Side-chain choices for a nanobody against a Copia-like N-terminal domain

A tryptophan, its broad ring carried on a helix beside a tyrosine and an arginine, is the landmark of this binding site. It belongs to our target, the retrotransposon Copia-like N-terminal domain-containing protein of Aegilops tauschii subsp. strangulata. Every structure and binding effect here is computed rather than measured.

Target sequence: ATSSSTAPANLSGQVTEKLTRTNYILWRTQVTPQLHGAGFFGYVDGSLPEPAKLIVTKDKDGKEDTSPNPLHPVWIHEEQHVLGYLLNNLSKEVLVQVTTID

Starting nanobody: QVQLQESGGGLVQAGGSLRLTCALSERSLRFLSLGWFRQPPGKEREFVASLGWLGLSTHYTDSVKGRFTISRDNAENTLYLQMNSLKTEDTAVYYCAAGRRLSSTSEENYDYWGQGTQVTVSS

In silico complex, binder last:
């Protein structure tokens, strides 16, 4: 092992029990500080809202133009990272229920 | 397919209380982001309250904070909006909604909507 960390976001901690039908309070108590500590809780509580996909600007003549918003794919990538973390901390029983919601 | 049906609306005097109920056809409420929206007469539909994915967050629009409470009952597959200290400004058609984002206050992120229930607050 090297002497330095190479991990980007620090959303890698495991809960003592994965989420089941009976342990939500314990589970939430463990995942919430990890999300806050990584600075990612805003994706869960909506305080880091999804940015627009396009930027609308006007030139000097007032003509509108649109271009891709570079913040949007970054937001999606980080939100998906949070989702992956949460899914990895679900029991098989619960995970099956998530995958059957259409 | 998720189908939603609101109930519990009606006429109530200002200062009163009302609890709206939203029945969902899917049994996995905690795996959806859930929300209540309302459309006052002659106005656009607006956000009221939301309950994030897995119940990890709640949001309320400022005008209802301290008066309204969003909650869920996974066993009954039901979303609730408890409305206390009602004001005439709360008169609206109320809609429940569900979506797959972790959390959102924007109606565009909700994929499934109920038919709405009328709440009328008289002075």
């Amino acid at each position: 092992a090297t002497s330095s960390s190479t991990a980007p976001a620090n959303l890698s901690g495991q809960v003592t029990e994965k989420l089941t039908r009976t342990n939500y309070i314990l589970w939430r108590t463990q995942v919430t500080p990890q999300l806050h500590g990584a600075g990612f809780f805003g994706y869960v509580d909506g305080s880091l809202p999804e940015p627009a996909k396009l930027i609308v600007t006007k030139d000097k003549d007032g003509k509108e133009d649109t271009s891709p918003n570079p913040l949007h794919p970054v937001w999606i990538h980080e939100e998906q990272h949070v989702l992956g973390y949460l899914l990895n901390n679900l029991s098989k029983e619960v995970l099956v229920q998530v995958t059957t919601i259409d | 397919q998720v189908q939603l049906q609101e109930s519990g609306g009606g006429l109530v005097q200002a200062g009163g209380s009302l609890r709206l109920t939203c029945a969902l056809s899917e049994r996995s409420l905690r795996f959806l982001s859930l929300g209540w929206f309302r459309q006052p007469p002659g106005k656009e539909r607006e956000f009221v309250a939301s309950l994030g994915w897995l119940g990890l967050s709640t949001h309320y629009t400022d005008s209802v904070k301290g008066r309204f409470t969003i909650s869920r009952d996974n066993a009954e597959n039901t979303l609730y909006l408890q409305m206390n200290s009602l004001k005439t400004e709360d008169t609206a058609v109320y809609y429940c909604a569900a979506g797959r984002r972790l959390s959102s206050t924007s109606e565009e992120n909700y994929d499934y909507w109920g038919q709405g229930t009328q709440v009328t607050v008289s002075s």

Residues are numbered sequentially along each chain, without an antibody numbering scheme. All replacements are in the binder. Each variant is built on and compared with the reference, the best design so far, which is initially the starting nanobody.

Variant 1. Problem: Does p.Ser103Lys, in CDR3, improve complementarity with the target? Solution: No, predicted binding worsens. The binder's serine hydrogen-bonds to the backbone of target Val44 and rests against target Asp45. The lysine variant has no reliable pose, so its contacts cannot be read, but a long side chain may fit poorly so close to the target's backbone.

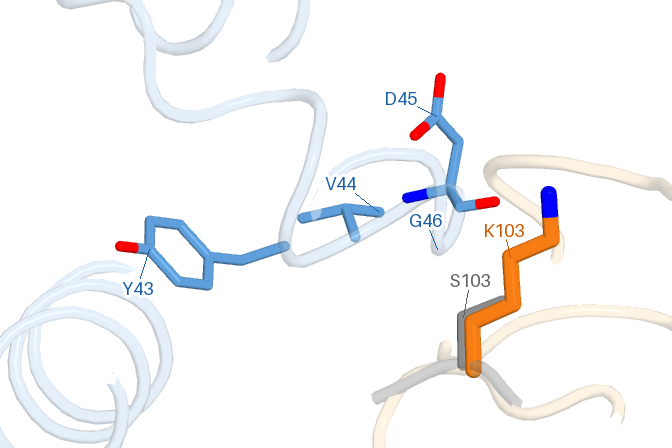
The p.Ser103Lys variant laid onto the earlier design's pose near target Tyr43, Val44 and Asp45, with the old side chain gray, the new one orange and target residues blue. Dashes in these pictures mark polar contacts in a single prediction; the text counts only contacts that most of the models share.

Variant 2. Problem: How does p.Arg30Tyr in CDR1, with p.Leu56Trp in CDR2, stack up against the reference? Solution: Roughly level in predicted binding, so neither is kept. Binder position 30 goes from marginal contact to nothing steady. Binder Leu56 lies against target Trp27, Arg28, Val44 and Leu86. Tryptophan reaches target Leu35 and Phe41 and hydrogen-bonds to target Tyr24, but gives up Leu86 and a backbone bond to Arg28. Gains and losses may cancel.

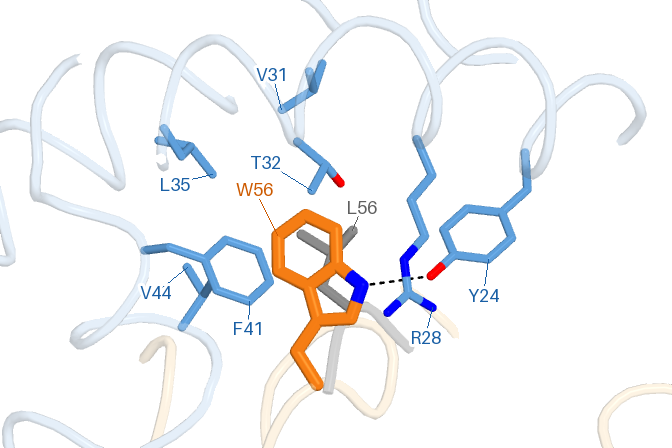
The p.Leu56Trp replacement among target Tyr24, Arg28, Leu35, Phe41 and Val44.

Variant 3. Problem: Is the p.Leu56Arg variant predicted to bind more strongly? Solution: No, it appears to bind more weakly, and its placement is uncertain. Arginine would bring a positive charge into leucine's largely hydrophobic niche, beside the target's own Arg28, which plausibly explains the loss.

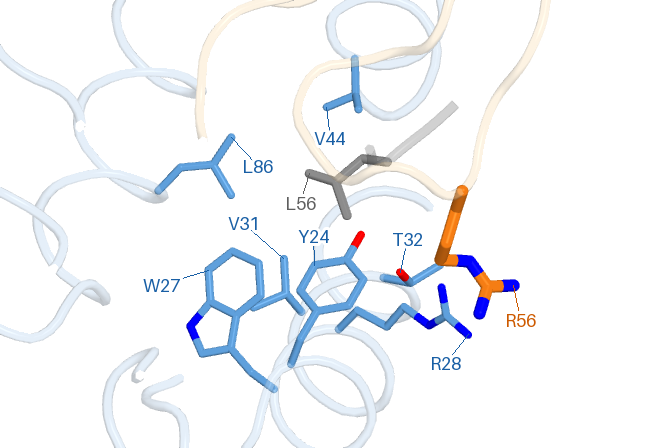
The p.Leu56Arg replacement near target Trp27, Arg28, Val44 and Leu86.

Variant 4. Problem: Is the variant with p.Arg30Ser and, in CDR3, p.Asn109Ser a poorer binder than the reference? Solution: No, it is predicted to be a better one, and it becomes the reference. Binder Arg30 only grazes target Thr20, Arg21 and Val94, and serine makes no lasting contact. Binder Ser109 hydrogen-bonds to target Glu50, a loop residue that asparagine merely brushes. The new bond may help, as may removing a positive charge near target Arg21; the two cannot be separated.

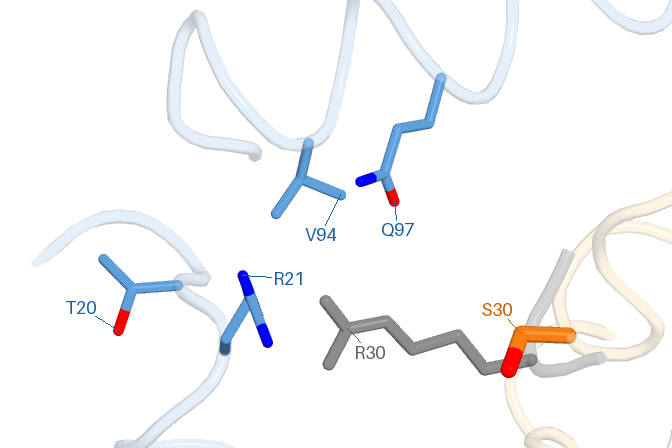
The p.Arg30Ser replacement near target Thr20, Arg21 and Val94.

Variant 5. Problem: Does p.Trp53Phe, in CDR2, give a better match to the target? Solution: Yes, predicted binding improves, and this is the new reference. Tryptophan covers target Leu83, Leu86, Leu87 and Val98, while phenylalanine keeps only Leu83 and Leu86. The shrinking contact does not explain the gain, though a smaller ring may settle more comfortably on these helical leucines.

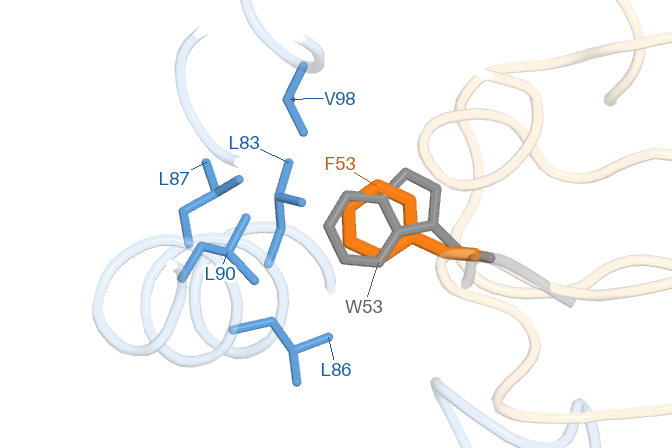
The p.Trp53Phe replacement facing target Leu83, Leu86, Leu87 and Val98.

Variant 6. Problem: Where does p.Arg101Pro, in CDR3, stand against the reference? Solution: Far behind in predicted binding. The binder's arginine lies along target Trp75 and forms a salt bridge with target Glu50; proline touches only target Leu83. Binder Leu102 also loses its backbone hydrogen bond to target Glu79. Proline removes charge and reach while constraining the loop, and any of these could be costly.

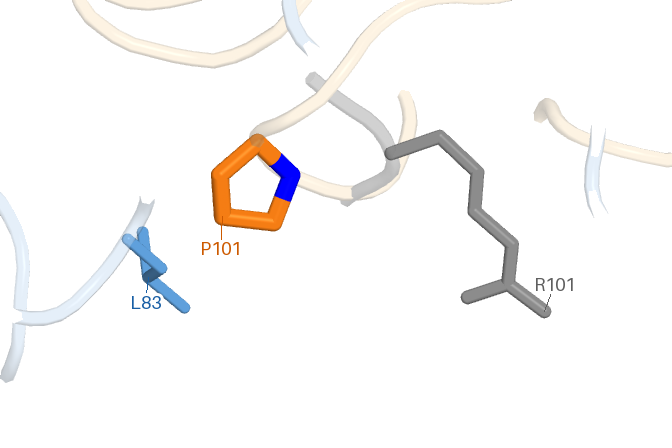
The p.Arg101Pro replacement near target Leu83, with the old binder laid onto the new pose.

Variant 7. Problem: Is p.Arg27Ser in CDR1, with p.Phe53Leu, predicted to strengthen binding? Solution: No, binding appears much weaker. Binder position 27 loses a faint touch on target Gln97 and Thr100. At binder position 53, leucine scarcely reaches target Leu83 and Leu86, where phenylalanine sits firmly. Leucine may be too small, although either replacement could contribute.

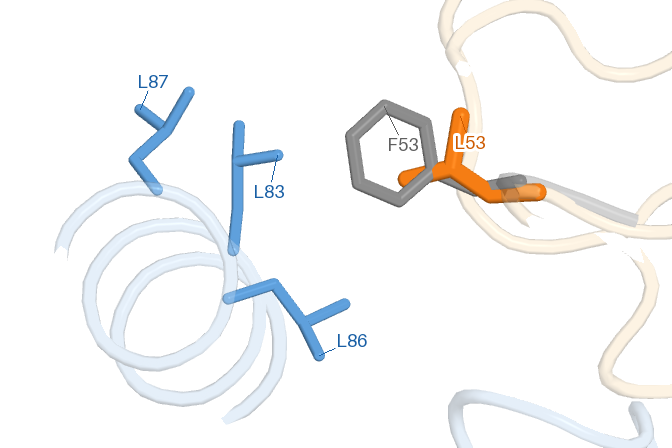
The p.Phe53Leu replacement opposite target Leu83, Leu86 and Leu87.

Variant 8. Problem: Does p.Ser103Lys make a poorer binder of the present reference? Solution: Yes, a much poorer one, as modelled. The serine rests on target Asp45, whereas lysine only skims target Tyr43, Pro49 and Glu50. Binder Arg101 loses its packing on target Glu50 and Trp75, and binder Leu102 its bond to target Glu79. As in variant 1, lysine seems too long, here apparently unsettling its neighbours.

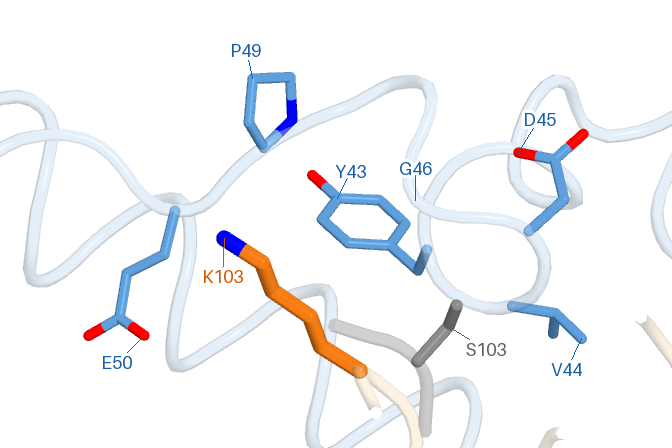
The p.Ser103Lys replacement near target Tyr43, Asp45, Pro49 and Glu50.

Variant 9. Problem: Does p.Gly55Ser, in CDR2, improve complementarity? Solution: No, predicted binding is essentially unchanged, and glycine stays. Both residues hydrogen-bond to target Tyr24 through their backbone, so the added hydroxyl seems to have little to do.

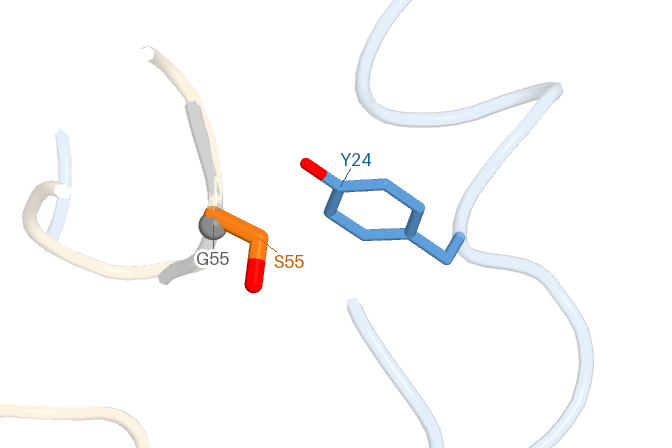
The p.Gly55Ser replacement beside target Tyr24.

Variant 10. Problem: How does p.Leu56Phe, with p.Leu102Thr in CDR3, compare with the reference? Solution: It falls far behind in the prediction. Binder Phe56 keeps leucine's packing partners and adds target Phe41, but loses the backbone bond to target Arg28. Binder Leu102 nestles among target Tyr43, Val44, Glu79, Val82 and Leu83. Threonine adds hydrogen bonds to the Tyr43 backbone and Glu79, but leaves Val82 and Leu83. Those bonds may not repay the lost hydrophobic contact, though neither replacement is tested alone.

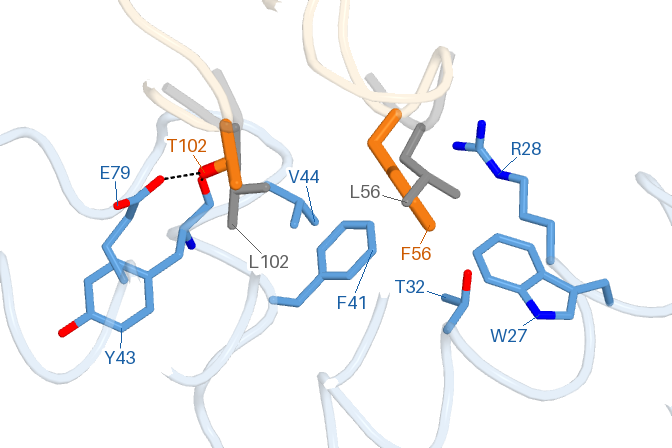
The p.Leu56Phe and p.Leu102Thr replacements with target Trp27, Phe41, Tyr43, Val44 and Glu79.

Variant 11. Problem: Is the variant with p.Arg27Ser and, in CDR2, p.Leu54Phe expected to bind more strongly? Solution: No, it appears to bind far more weakly. Binder position 27 again loses its slight contact. Binder Leu54 leans on target Leu19 and Trp27; phenylalanine keeps Leu19 and the backbone bond to target Tyr24, but trades Trp27 for target Leu90, Val94 and Val98. Leaving the tryptophan may matter, as may losing the arginine.

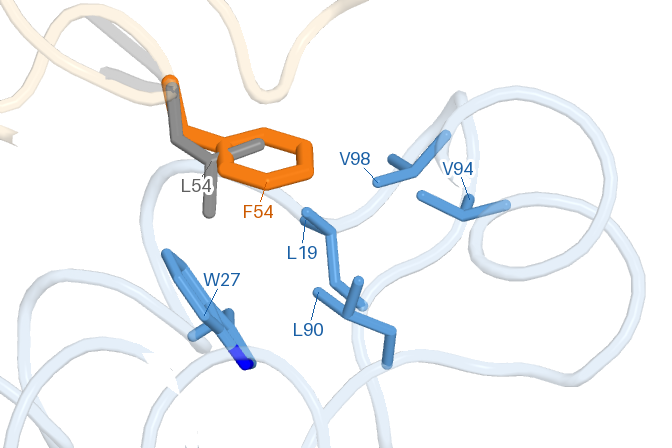
The p.Leu54Phe replacement among target Leu19, Trp27, Leu90, Val94 and Val98.

Variant 12. Problem: Is the CDR3 variant with p.Arg100Lys and p.Ser109Arg a poorer binder? Solution: Yes, it is predicted to be far poorer. Binder Lys100 preserves the salt bridge to target Asp102, and binder Arg109 forms one with target Glu50, which serine only grazes in this reference. However, binder Arg101 loses its packing on target Glu50 and Trp75, and binder Leu102 its bond to target Glu79. The new arginine may compete with Arg101, though the lysine's share is unknown.

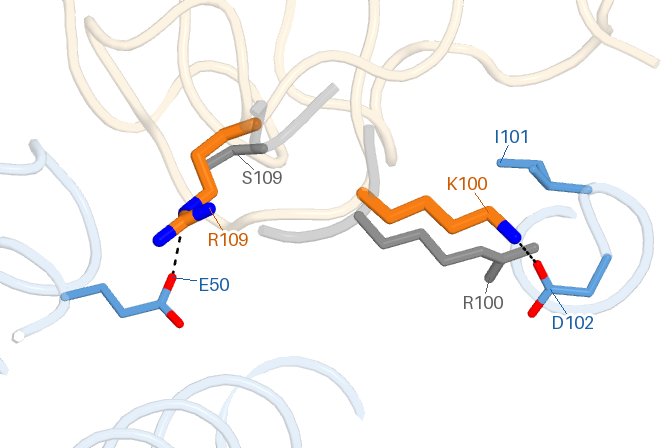
The p.Arg100Lys and p.Ser109Arg replacements with target Glu50, Ile101 and Asp102.

Variant 13. Problem: Does p.Leu54His with p.Arg101Lys improve the fit to the target? Solution: No, predicted binding worsens sharply. Binder His54 touches target Leu19 and Tyr24, but loses target Trp27 and the backbone bond to Tyr24. Binder Lys101 keeps target Trp75 but not the salt bridge to target Glu50. Binder Leu56 also slips off target Trp27 and Leu86. With both loops disturbed, neither replacement can be singled out.

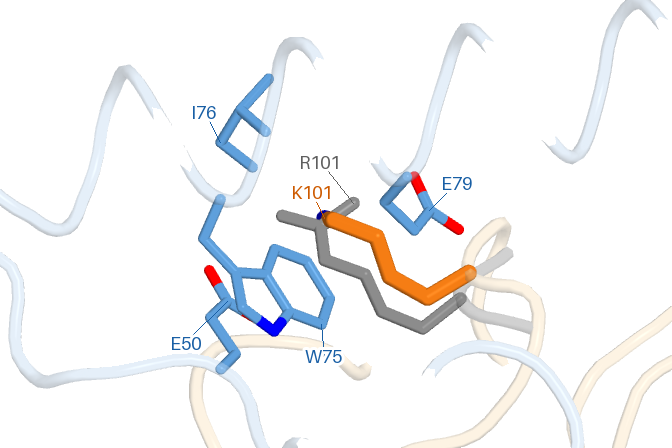
The p.Arg101Lys replacement near target Glu50, Trp75, Ile76 and Glu79.

Variant 14. Problem: How does p.Leu29Gln in CDR1, with p.Gly99Ser in CDR3, stack up against the reference? Solution: Ahead in predicted binding, so both are carried forward. Binder Leu29 has no steady partner, whereas glutamine lies against target Thr99 and Ile101, a loop where a polar side chain may be at ease. Binder position 99 stays off the target. Elsewhere, binder Leu32 gains target Leu83, binder Phe53 gains target Val98 and binder Arg101 gains target Glu79, while binder Arg100 loses its salt bridge. This suggests a reseating, which either replacement could drive.

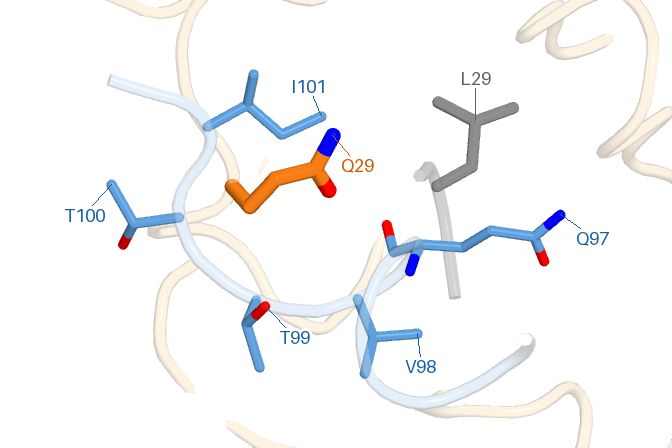
The p.Leu29Gln replacement near target Thr99, Thr100 and Ile101, with the old binder laid onto the new pose.

Variant 15. Problem: Is the p.Leu32Tyr variant, altered in CDR1, predicted to bind more strongly? Solution: No, it appears comparable, and leucine stays. Either side chain rests on target Leu83, so the ring finds no new partner, while binder Leu102 loses touch with target Tyr43.

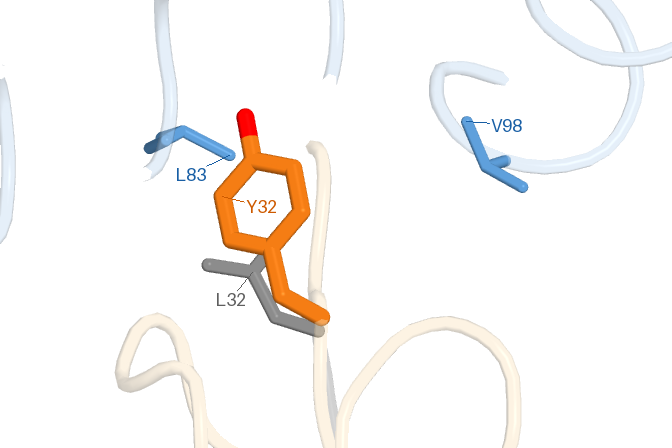
The p.Leu32Tyr replacement near target Leu83 and Val98.

Variant 16. Problem: Does p.Arg27Thr with p.Leu54Phe make a poorer binder? Solution: Yes, it is predicted to be poorer. Binder position 27 loses a glancing contact with target Asp102. Binder Phe54 again leaves target Trp27 for Leu19, Leu90, Val94 and Val98, and binder Phe53 loses Val98, perhaps displaced by it. The echo of variant 11 casts suspicion on the ring at 54, but both variants also remove binder Arg27.

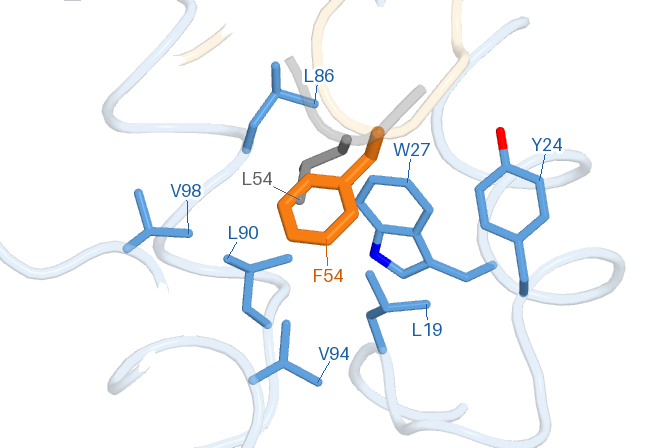
The p.Leu54Phe replacement with target Leu19, Tyr24, Trp27, Leu90, Val94 and Val98.

Variant 17. Problem: Does p.Leu32Tyr with p.Leu34Asn, both in CDR1, improve complementarity? Solution: No, computed binding is about the same, and neither is kept. Binder Tyr32 takes leucine's place on target Leu83, as in variant 15. Binder position 34 makes no steady contact either way, which may be why it adds nothing.

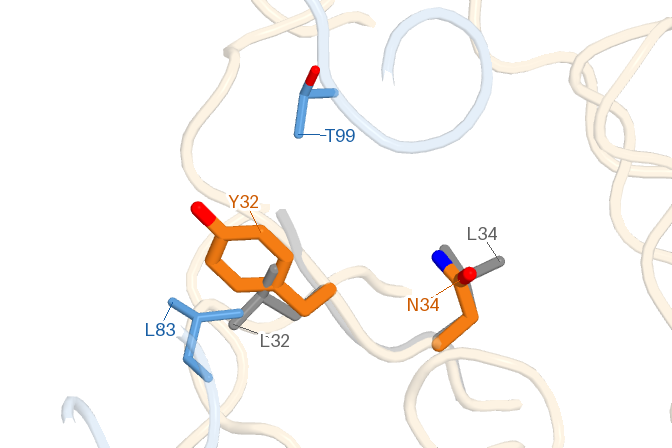
The p.Leu32Tyr and p.Leu34Asn replacements with target Leu83 and Thr99.

Variant 18. Problem: How does p.Leu56Trp with p.Arg101Glu compare with the reference? Solution: Far behind in predicted binding. Binder Trp56 keeps leucine's partners and adds target Val31, Thr32, Leu35 and Phe41. Binder Glu101 retains target Trp75 but loses arginine's salt bridge, now with target Glu79, and puts a negative charge near target Glu50. Binder Ser109's hydrogen bond to Glu50 also goes. Since tryptophan seems tolerated in variant 2, charge reversal is the likelier cause.

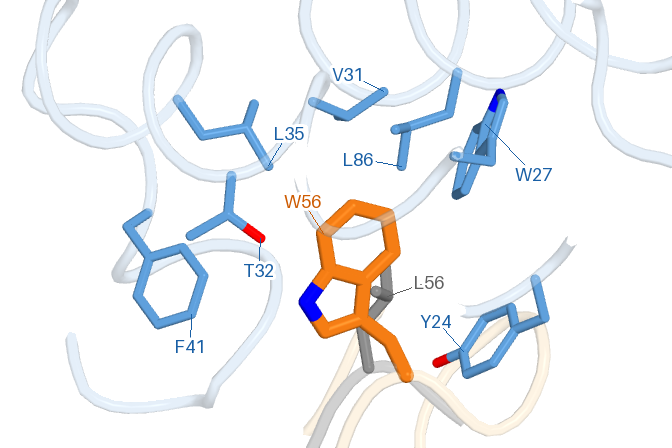
The p.Leu56Trp replacement among target Trp27, Val31, Thr32, Leu35, Phe41 and Leu86.

The best design overall is variant 14, carrying p.Leu29Gln, p.Arg30Ser, p.Trp53Phe, p.Gly99Ser and p.Asn109Ser. It is predicted to bind far better than the start, with a confidently modelled interface.

Final nanobody: QVQLQESGGGLVQAGGSLRLTCALSERSQSFLSLGWFRQPPGKEREFVASLGFLGLSTHYTDSVKGRFTISRDNAENTLYLQMNSLKTEDTAVYYCAASRRLSSTSEESYDYWGQGTQVTVSS

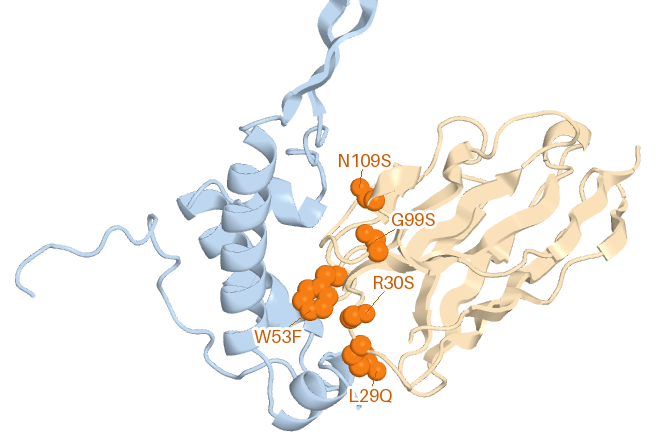
The whole final complex, with the target pale blue, the binder pale orange and side chains that differ from the start as orange spheres.

What does this target want? In CDR2, the predictions favor moderately sized hydrophobic side chains: Phe53 on target Leu83, Leu86 and Val98, and Leu54 and Leu56 against target Trp27. Around them, the backbone of binder residues 54 and 55 hydrogen-bonds to target Tyr24, and binder Ser57 and His59 to the backbone of target Val44 and Asp45.

In CDR3, they favor Arg101 between target Trp75 and the acidic Glu50 and Glu79, a hydrophobic Leu102 reaching target Val82 and Leu83, and small serines at 103 and 109. CDR1 supplies Gln29 against target Thr99 and Ile101, and leucine or tyrosine at 32 on target Leu83.

The predictions most clearly disfavor arginine at binder position 56, proline at 101 and lysine at 103. Paired replacements also caution against losing Arg27, leucine at 53, rings at 54, lysine at 100, lysine or glutamate at 101, threonine at 102 and arginine at 109. Throughout, they favor preserving these packed and charged anchors over adding contacts that displace them.